Side-chain swaps in an antibody Fv against a glutathione S-transferase-like protein

The target was a glutathione S-transferase-like protein from Alteromonadaceae: MLKLYGSTTSPYVRRLRIWLANTEHEFVNLQIFAEQDRQILAAKNPAMKIPMLEDSSDKNSQIIFDSRIIYRYLTDKFDDPLLSWEQENQLTLIDSANDSLVQMFILSNSDIQPDEDKLYFKLQKERVNAVLVHLNDMVAKRQFTSWNYPAVCLYCLIDWIEFRNLHNMQGLTDLLAFHDDNAQRIEVTATNPRK

The starting Fv had a heavy chain (HC) and a light chain (LC), each numbered sequentially: VH: EVQLQQSGAELVKPGASVKLSCTASGFTITEYRIHWVKQRPEQGLEWIGRIAPGDGDTKYDPKFQGKATITADTSSNAAYLQLSSLTSEDTAVYFCARFARDEDYWGQGTLVTVSS VL: DIVLTQSPASLAVSLGQRATISCRASESEYEGDIANMHWYQQKPGQPPKLLIYRLKFRASGIPTRFSGSGSRTDFTLTINPVEADDVATYYCQQRDFKYSAFGGGTKLEIK

Backbone model:
């Protein structure tokens, strides 16, 4: 039995919800800022982060941390296609932008507003911009034409940026077209955080 | 278009060896695991093993340990099955396959006939 | 390692009726967590064709009259209604990155 722990608004959790759409699983929605749900998470994961996957059977139970490790675990469990080194680099770029945006988003929720006069925010914003420009070029060069795991991750990043208004996407026309081209997939609409 | 093209039929003598090929087009084999499956006449499917061509990792059914050797050549985008010490029990059609989530692709099969 | 037992070995069904094919996984270390079950159709002289993947999901282009179900170690392929084109042998398969197993097959015939 697979249980995926996360929140409906996390882009890292949504990747796995999309990836597991055609797989038997339970989604356990946690309010990660609520104390009771943090205690549930902490009992199973000392890093207190989502996503977290629990894979249990009559004889064994495993808990897998981190969205990228969870993907690798599922790839082995289901004998799924492998990532090439090029695709590993694609995912690393997507994660670097996603991580920077998550960090700034959490700081803003802690009443620390992004400020380009601070070195930390300047570096994070420069990384996000440089990576998104590079990803836009990769889409223009048709490096995201298959709906594989890196493509799912890219979609989740772009949609989360739009959902939270995290970055000015004007001029990133290939990323916006990629987003529009994939928006009507059943597994995408079923996991839309705006619901 | 994704295809797996297998080598032609083989007629071989007992005790010999044979090497079958499976050439991929429309995808790069390092992105998948390539499986080999045996089917004797009027019999069911038997999994032989598979290779992950990206790192060369192989797994075999214990029944085929020592009988089968699976290899790949990433430069030719091909996988191979070598069968050794052939007996009449090895007379079969041998398939290569690429398994994926909702899309499998199978080669056309290669008939190996072991006859004295 | 997993042994799959299919039943029946052969099945004769009238056109328009329901066919039910069973597959049971052996009691192994992983029998309670077997989720990657597939069903294949094979016609003479052809390679197998994927019908159902991951227990219950139809592959692209497969008619809704094919369905899969089951839990733990007991899995079922249902064909309803049976059509003349469905005369074939059907196999279950289970796999992960280390191992794959096929069931022994079930021949479907029209009465």
């Amino acid at each position: 039995m697979l249980k995926l722990y996360g929140s409906t608004t996390s882009p890292y959790v949504r990747r796995l919800r999309i990836w597991l759409a055609n797989t038997e699983h339970e989604f356990v929605n946690l309010q990660i800022f609520a104390e009771q749900d943090r205690q549930i998470l902490a009992a199973k994961n000392p890093a207190m982060k989502i996503p977290m996957l629990e894979d249990s059977s009559d004889k064994n139970s495993q808990i897998i941390f981190d969205s990228r490790i969870i993907y690798r675990y599922l790839t082995d469990k289901f004998d799924d296609p492998l990532l090439s080194w090029e695709q590993e680099n694609q995912l690393t770029l997507i994660d670097s932008a996603n991580d920077s945006l998550v960090q700034m988003f959490i700081l803003s929720n802690s009443d620390i507003q992004p400020d380009e006069d601070k070195l930390y925010f300047k570096l994070q914003k420069e990384r996000v911009n440089a990576v998104l420009v590079h990803l836009n070029d990769m889409v223009a060069k048709r490096q995201f034409t298959s709906w594989n795991y890196p493509a799912v991750c890219l979609y989740c990043l772009i949609d989360w940026i739009e959902f939270r208004n995290l970055h000015n996407m004007q001029g990133l026309t290939d990323l916006l077209a990629f987003h529009d081209d994939n928006a009507q997939r059943i597994e995408v609409t079923a996991t839309n955080p705006r619901k | 278009e994704v295809q797996l093209q297998q080598s032609g039929a083989e007629l071989v003598k007992p005790g010999a060896s044979v090497k079958l090929s499976c050439t991929a087009s429309g995808f790069t084999i390092t992105e998948y695991r390539i499986h080999w499956v045996k089917q004797r006449p009027e019999q069911g499917l038997e999994w032989i093993g598979r290779i992950a061509p990206g790192d060369g990792d192989t797994k075999y059914d214990p029944k085929f340990q020592g009988k089968a050797t699976i290899t790949a050549d990433t430069s030719s985008n091909a996988a191979y099955l070598q069968l050794s010490s052939l007996t009449s029990e090895d007379t079969a059609v041998y398939f290569c396959a690429r398994f994926a989530r909702d899309e499998d692709y199978w080669g056309q099969g290669t008939l190996v006939t072991v006859s004295s | 390692d997993i042994v799959l037992t299919q039943s029946p070995a052969s099945l004769a069904v009238s056109l328009g009726q329901r066919a039910t094919i069973s597959c049971r996984a052996s009691e192994s270390e992983y029998e309670g967590d077997i989720a990657n079950m597939h069903w294949y159709q094979q016609k003479p002289g052809q390679p197998p064709k994927l019908l159902i993947y991951r227990l219950k999901f139809r592959a692209s282009g497969i008619p809704t009259r094919f369905s899969g179900s089951g839990s733990r170690t007991d899995f079922t392929l249902t064909i309803n209604p049976v059509e003349a084109d469905d005369v074939a042998t059907y196999y279950c398969q289970q796999r992960d990155f280390k191992y794959s197993a096929f069931g022994g097959g079930t021949k479907l015939e029209i009465k």

All structures and effects described here were computed, with designs judged at their predicted interfaces, and none was measured.

The first mutant was LC D96N/F97A. LC D96 grazed target D76, K77 and D79, while LC F97 rested on D76 and shared a backbone hydrogen bond with it. The pair was predicted to be advantageous and became the current lead. Both new residues kept these contacts, HC E31 settled against target Q87, and LC S28 lost a hydrogen bond to target K59. The ring seemed dispensable, and removing a negative charge near target aspartates may have helped, though neither swap was tested alone.

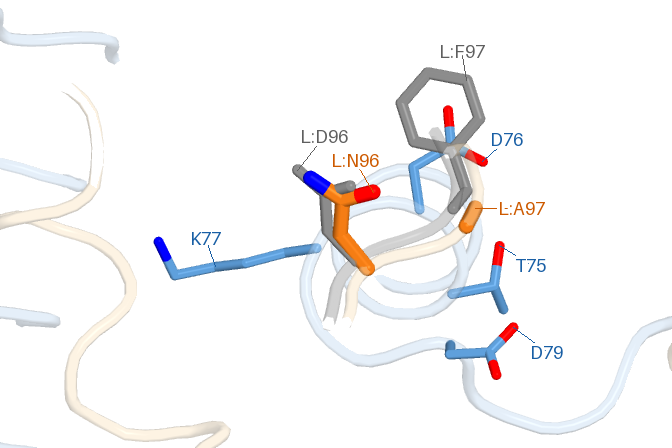
LC D96N/F97A is shown near target D76, K77 and D79, with old side chains gray, new ones orange and target residues blue. The close-ups each come from a single predicted structure, whose polar contacts are dashed; the description keeps to bonds found in a majority of the models.

HC Y32F was then combined with LC R54E. HC Y32 lay against target P81, and LC R54 hydrogen-bonded to target T23, leaned on F78 and formed a salt bridge with D80. Binding was predicted to weaken. The phenylalanine still met P81 and the glutamate still reached T23 and F78, but the salt bridge from that position was gone. Placing an acid near D80 was the likelier cause.

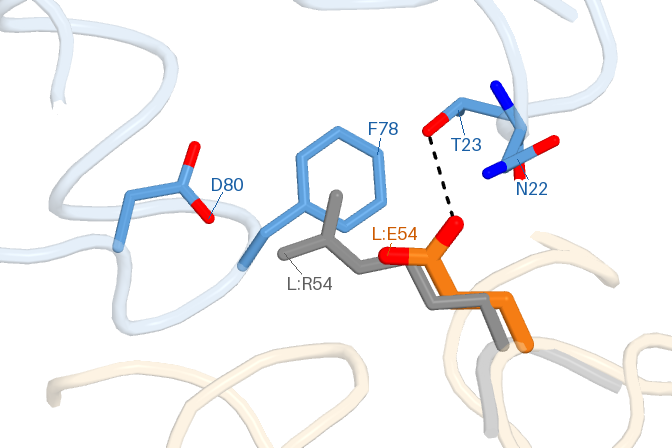
LC R54E is shown with target T23, F78 and D80.

Another mutant paired HC R33M with LC D33R. HC R33 formed salt bridges with target D76 and D79, bonded to the D80 backbone and touched L82, while LC D33 paired with target K77. The result was predicted to be severely damaging. No reliable binding arrangement emerged, so new contacts could not be assigned. Plausibly, methionine could not replace the arginine's polar bonds, and the new arginine repelled K77.

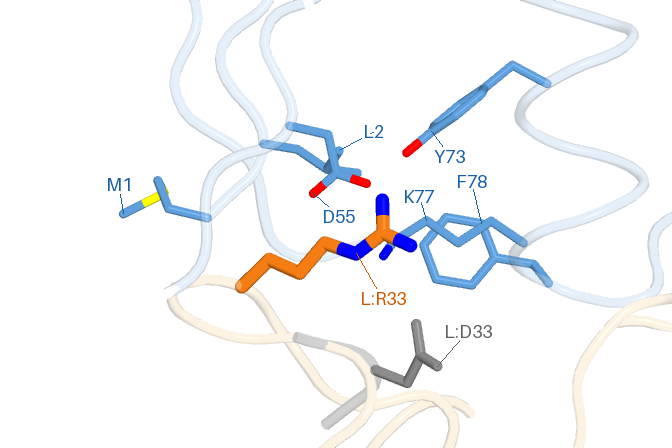
LC D33R is overlaid on the earlier design's pose near target D55, K77 and F78.

HC Y32V with LC Y53W replaced the tyrosine on target P81 and a framework tyrosine that touched and hydrogen-bonded to target N22. These swaps were predicted to weaken binding. Valine left P81 and only brushed target L82, while tryptophan stayed on N22 without the hydrogen bond. Either loss could have been responsible.

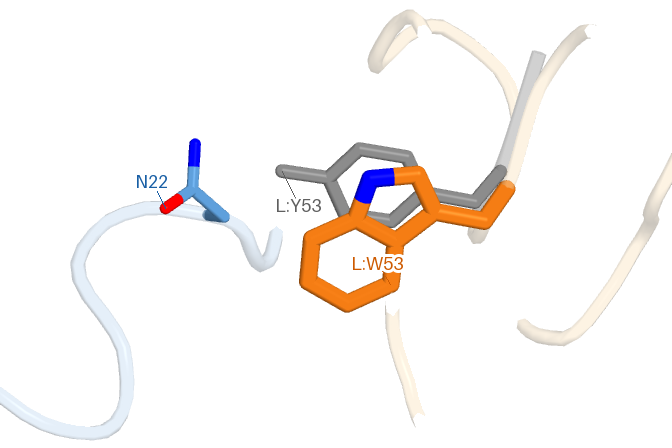
LC Y53W is shown beside target N22.

In LC A35I/R54Y, the alanine had no consistent target contact, and the arginine engaged target T23, F78 and D80. The predicted damage was large. Both new residues met F78, and the tyrosine hydrogen-bonded to D80 in place of the salt bridge but let go of T23. LC R95 also lost its salt bridge with target D79, suggesting that added bulk around F78 disturbed the neighboring charge pairs.

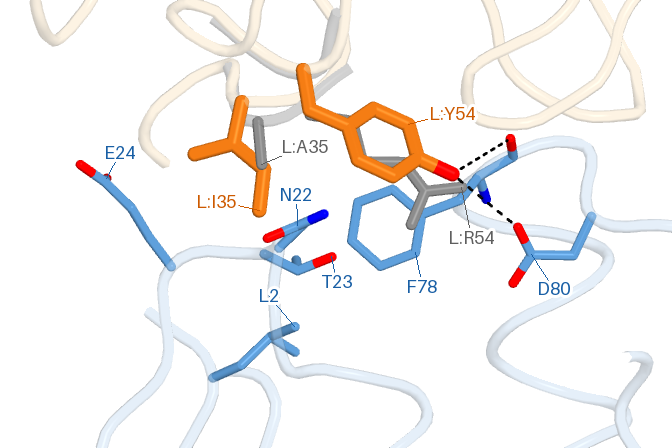
LC A35I/R54Y is shown with target T23, F78 and D80.

HC Y32Q and LC S28L changed the tyrosine on target P81 and a serine with no stable partner. Binding was predicted to weaken sharply. The glutamine traded P81 for a hydrogen bond to the target L82 backbone, and the leucine found no partner either. Aromatic rings stack well on proline, and a flexible amide was probably a poor substitute.

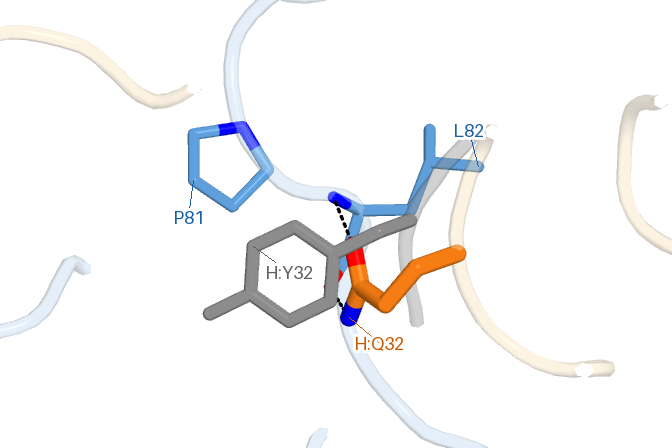
HC Y32Q is shown near target P81 and L82, with the old binder overlaid on the new pose.

Next came HC E31D/R101N. HC E31 shared a backbone hydrogen bond with target L82 and touched Q87, while HC R101 lay against target W19 and D80 and bonded to the W19 backbone. This mutant was predicted to be damaging. Aspartate kept the L82 bond but lost Q87, and asparagine merely skimmed D80. Both replacements appeared too short to reach the former partners.

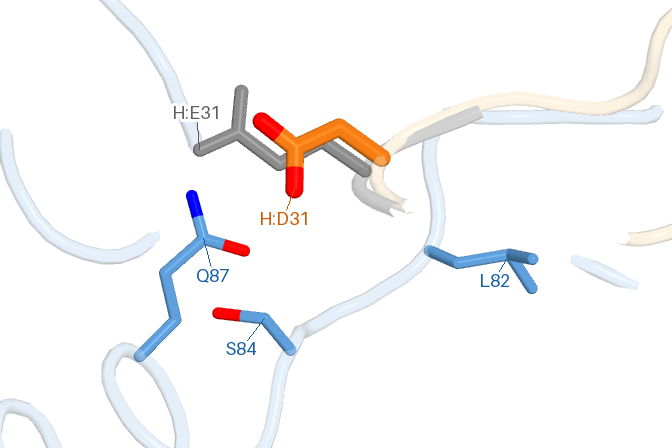
HC E31D is shown with target L82, S84 and Q87.

HC R101L with LC F57M altered the same arginine at target W19 and D80, along with a phenylalanine covering target N22 and T23. Much weaker binding was predicted. The Fv could not be placed with confidence, leaving no contacts to explain the result. As with asparagine, losing the arginine's reach and charge may have mattered, but so may losing the ring.

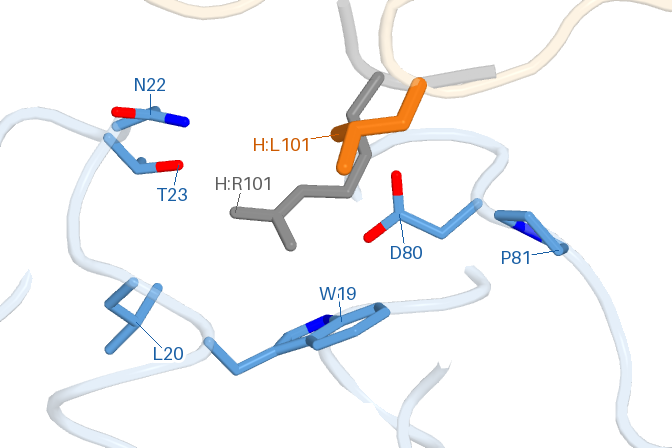
HC R101L is shown among target W19, N22, T23 and D80.

In LC L55V/A97L, LC L55 only grazed target E24, and LC A97 sat on target D76 with a backbone hydrogen bond. The swaps were predicted to be damaging. Valine made no lasting contact, and the new leucine touched D76 and K77 but gave up the backbone bond. The salt bridge from LC R95 to target D79 also disappeared, perhaps because the larger side chain shifted the loop.

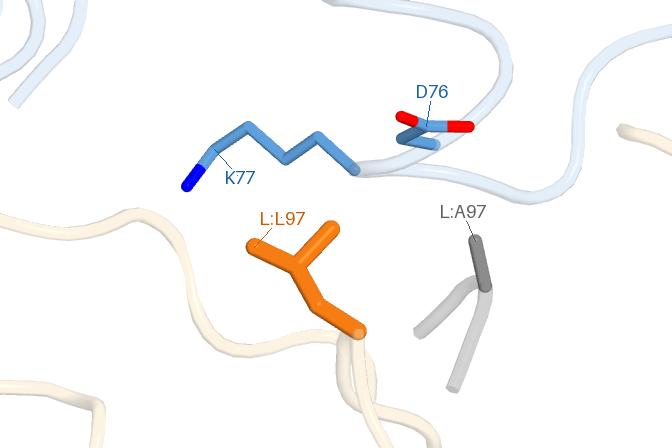
LC A97L is shown near target D76 and K77, with the old binder overlaid on the new pose.

HC E31N was tried with LC K56S. The glutamate contacted target L82 and Q87, and the lysine scarcely reached target E24. The pair was predicted to be tolerated, with no clear gain, and was not kept. Asparagine preserved the L82 backbone bond but lost Q87, while serine hydrogen-bonded to E24 and HC A100 met target P81. Small gains and losses apparently balanced.

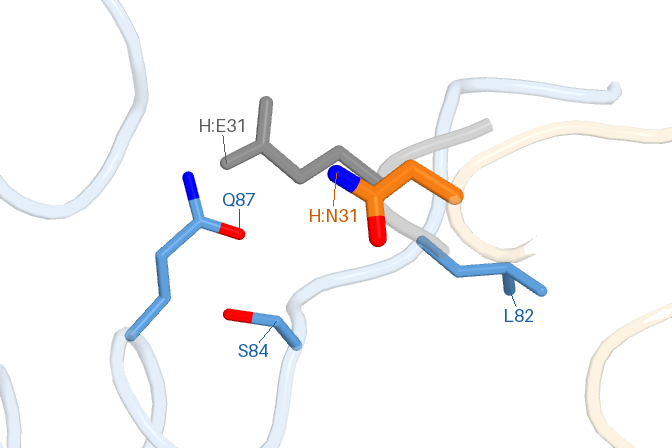
HC E31N is shown with target L82, S84 and Q87.

LC R54H/R95K replaced the arginine at target T23, F78 and D80 and the arginine paired with target D79. Predicted binding was essentially unchanged, and the current lead stayed. Histidine retained T23 and F78 and bonded to the target N22 backbone, while lysine kept the D79 salt bridge. HC R101 took up a salt bridge with D80, which may have compensated. It had also done so in the LC R54E and R54Y mutants, however, so that alone was evidently insufficient.

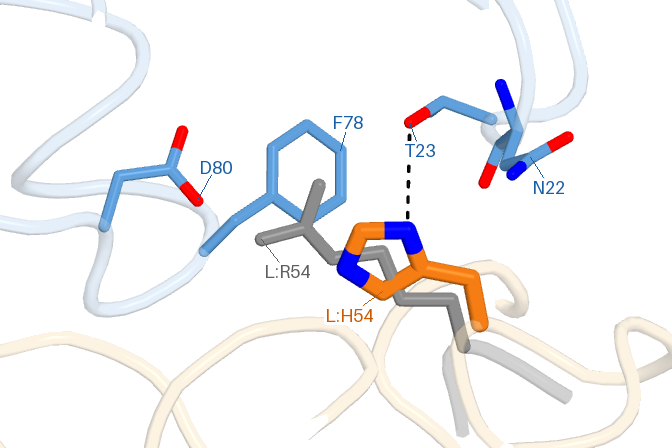
LC R54H is shown with target N22, T23, F78 and D80.

LC Y53H/A97S involved the tyrosine bonded to target N22 and the alanine on target D76. This mutant was predicted to be neutral and was set aside. Histidine touched N22 without a hydrogen bond, and HC R33 lost its salt bridge with D76. Serine kept the alanine's contacts and added a bond to the D76 backbone, so a small polar residue seemed to fit.

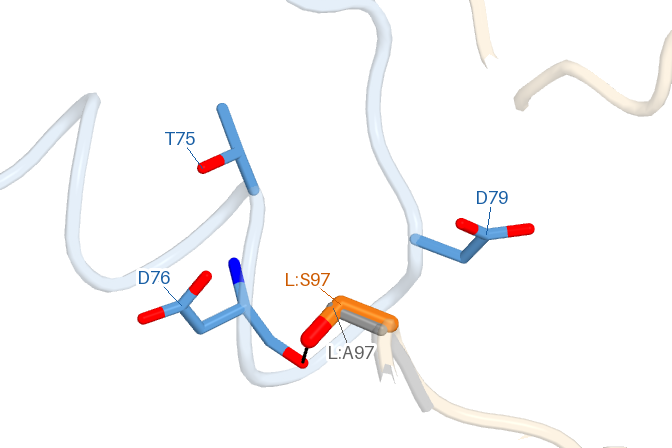
LC A97S is shown with target T75, D76 and D79.

In LC E31R/A97H, the glutamate had no regular partner, and the alanine again lay on target D76. The combination was predicted to weaken binding. Arginine brushed target S57, N60 and Q62, histidine made the same contacts as serine had, and HC E31 lost target Q87. These contacts did not clearly explain the decline, although it fitted a preference for small residues at LC 97.

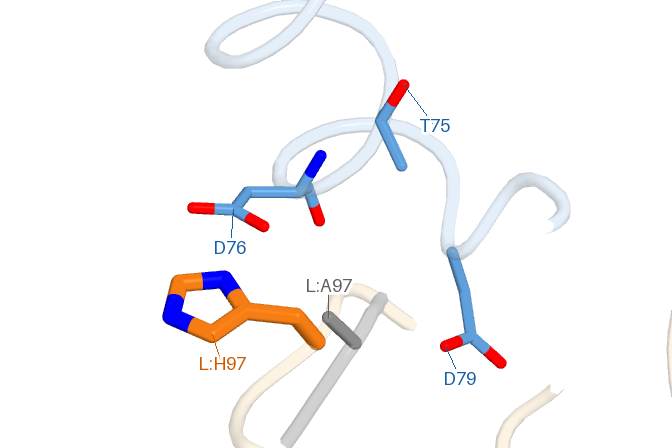
LC A97H is shown with target T75, D76 and D79.

HC R33I with LC N96H changed the arginine spanning target D76, D79, D80 and L82, and an asparagine at the fringe of target D76, K77 and D79. The swaps were predicted to be highly damaging. No dependable complex was obtained. The resemblance to the HC R33M mutant suggested that a hydrophobic side chain suited this acidic loop poorly.

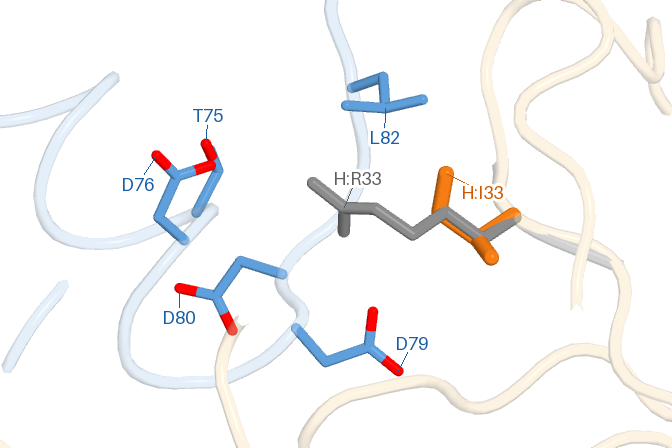
HC R33I is overlaid on the earlier design's pose near target D76, D79, D80 and L82.

HC R33L and LC R95H together replaced the arginines that formed salt bridges with target D79. A steep fall in binding was predicted. Leucine lay against target D79, D80 and P81, and histidine hydrogen-bonded to D79. Although HC R50 and HC K59 now paired with D79, HC E31 lost target L82 and Q87, and HC Y32 lost P81. Substitute charges apparently could not make up for loosening the first HC binding loop.

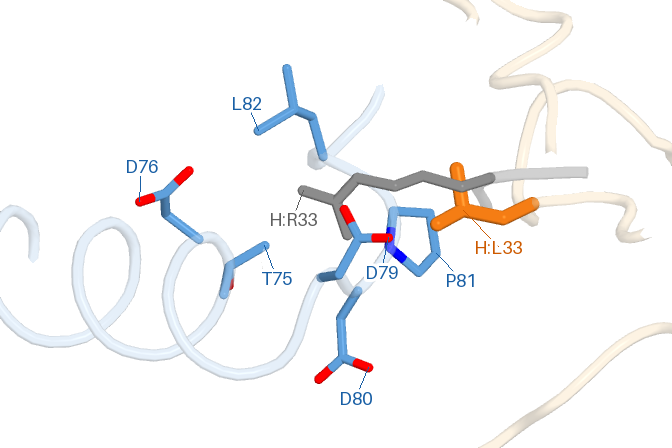
HC R33L is shown with target D76, D79, D80 and P81.

HC E31Q was combined with LC G32V. The glutamate held the target L82 backbone and touched Q87, whereas the glycine had no persistent contact. This mutant was predicted to strengthen binding and became the current lead. Glutamine kept the backbone bond, added hydrogen bonds to L82 and Q87, and rested on target S84, while valine made no stable contact. HC R33 gave up its salt bridges but held the target D79 and D80 backbone, as LC R54 gained a salt bridge with D79 and HC R101 with D80. Glutamine probably supplied a hydrogen-bond donor that glutamate lacked and reach that asparagine lacked, though an indirect effect of the valine remained possible.

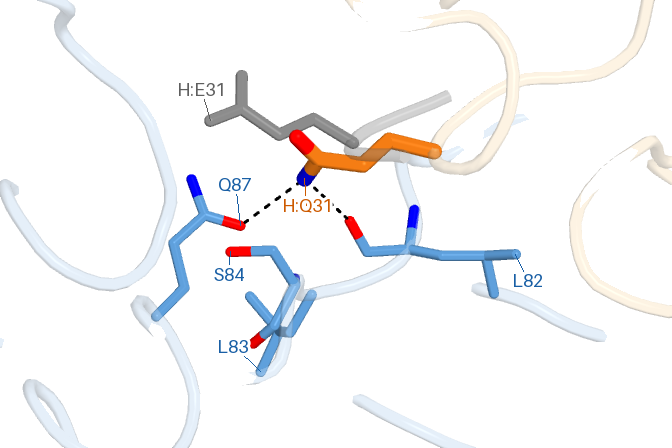
HC E31Q is shown with target L82, S84 and Q87.

On this background, HC R33N was paired with LC N96H. The arginine bonded to the backbone of target D79 and D80, and the asparagine lightly touched target K77, F78 and D79. Binding was predicted to weaken greatly. HC N33 bonded to D79 but missed D80, the histidine only grazed target D58, and LC R54 and LC R95 lost their salt bridges with D79. The long arginine may have organized this network, although it was never swapped alone.

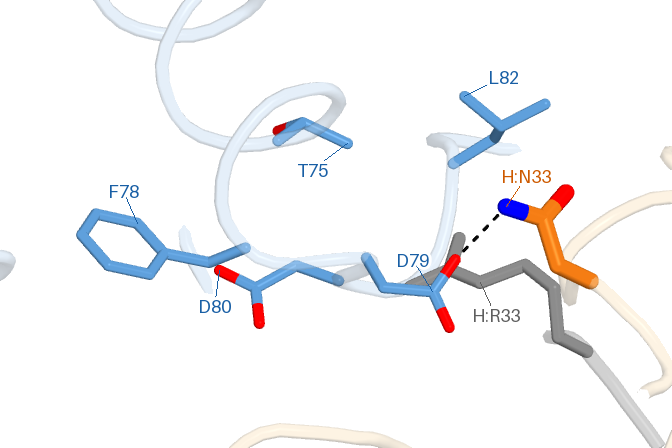
HC R33N is shown with target F78, D79, D80 and L82.

The best design carried HC E31Q and LC G32V/D96N/F97A. Its interface was modelled with confidence, and it was predicted to bind far better than the starting Fv.

Its sequence was: VH: EVQLQQSGAELVKPGASVKLSCTASGFTITQYRIHWVKQRPEQGLEWIGRIAPGDGDTKYDPKFQGKATITADTSSNAAYLQLSSLTSEDTAVYFCARFARDEDYWGQGTLVTVSS VL: DIVLTQSPASLAVSLGQRATISCRASESEYEVDIANMHWYQQKPGQPPKLLIYRLKFRASGIPTRFSGSGSRTDFTLTINPVEADDVATYYCQQRNAKYSAFGGGTKLEIK

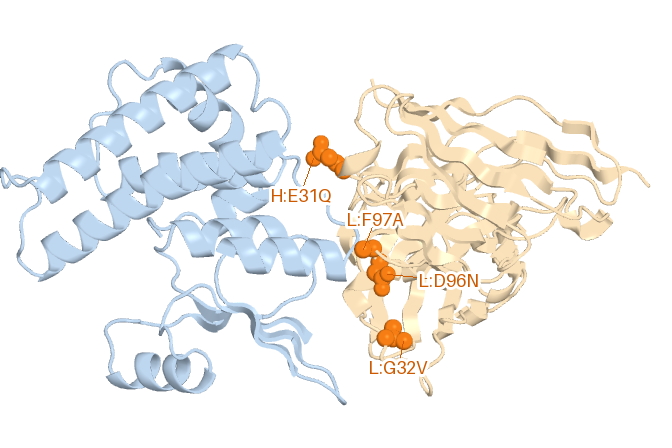
The whole final complex is shown with the target pale blue, the binder pale orange and side chains that differ from the start as orange spheres.

Overall, the predictions favored a binder that surrounded target D76, D79 and D80 with long, positively charged hydrogen-bond donors. Every mutant lacking HC R33 fared much worse, and those lacking HC R101 also declined. LC 95 accepted arginine or lysine opposite D79, and LC 54 accepted arginine or histidine against target T23 and F78.

Around this center, the predictions favored glutamine at HC 31 for target L82, S84 and Q87, tyrosine at HC 32 on target P81, and a small alanine or serine at LC 97 beside a neutral LC N96. The best design also kept LC D33 opposite target K77, and LC Y53 and LC F57 over target N22. With the caution that all swaps came in pairs, the predictions argued against shorter or hydrophobic replacements for HC R33 and HC R101, an acid at LC 54, large residues at LC 97, and added bulk around target F78.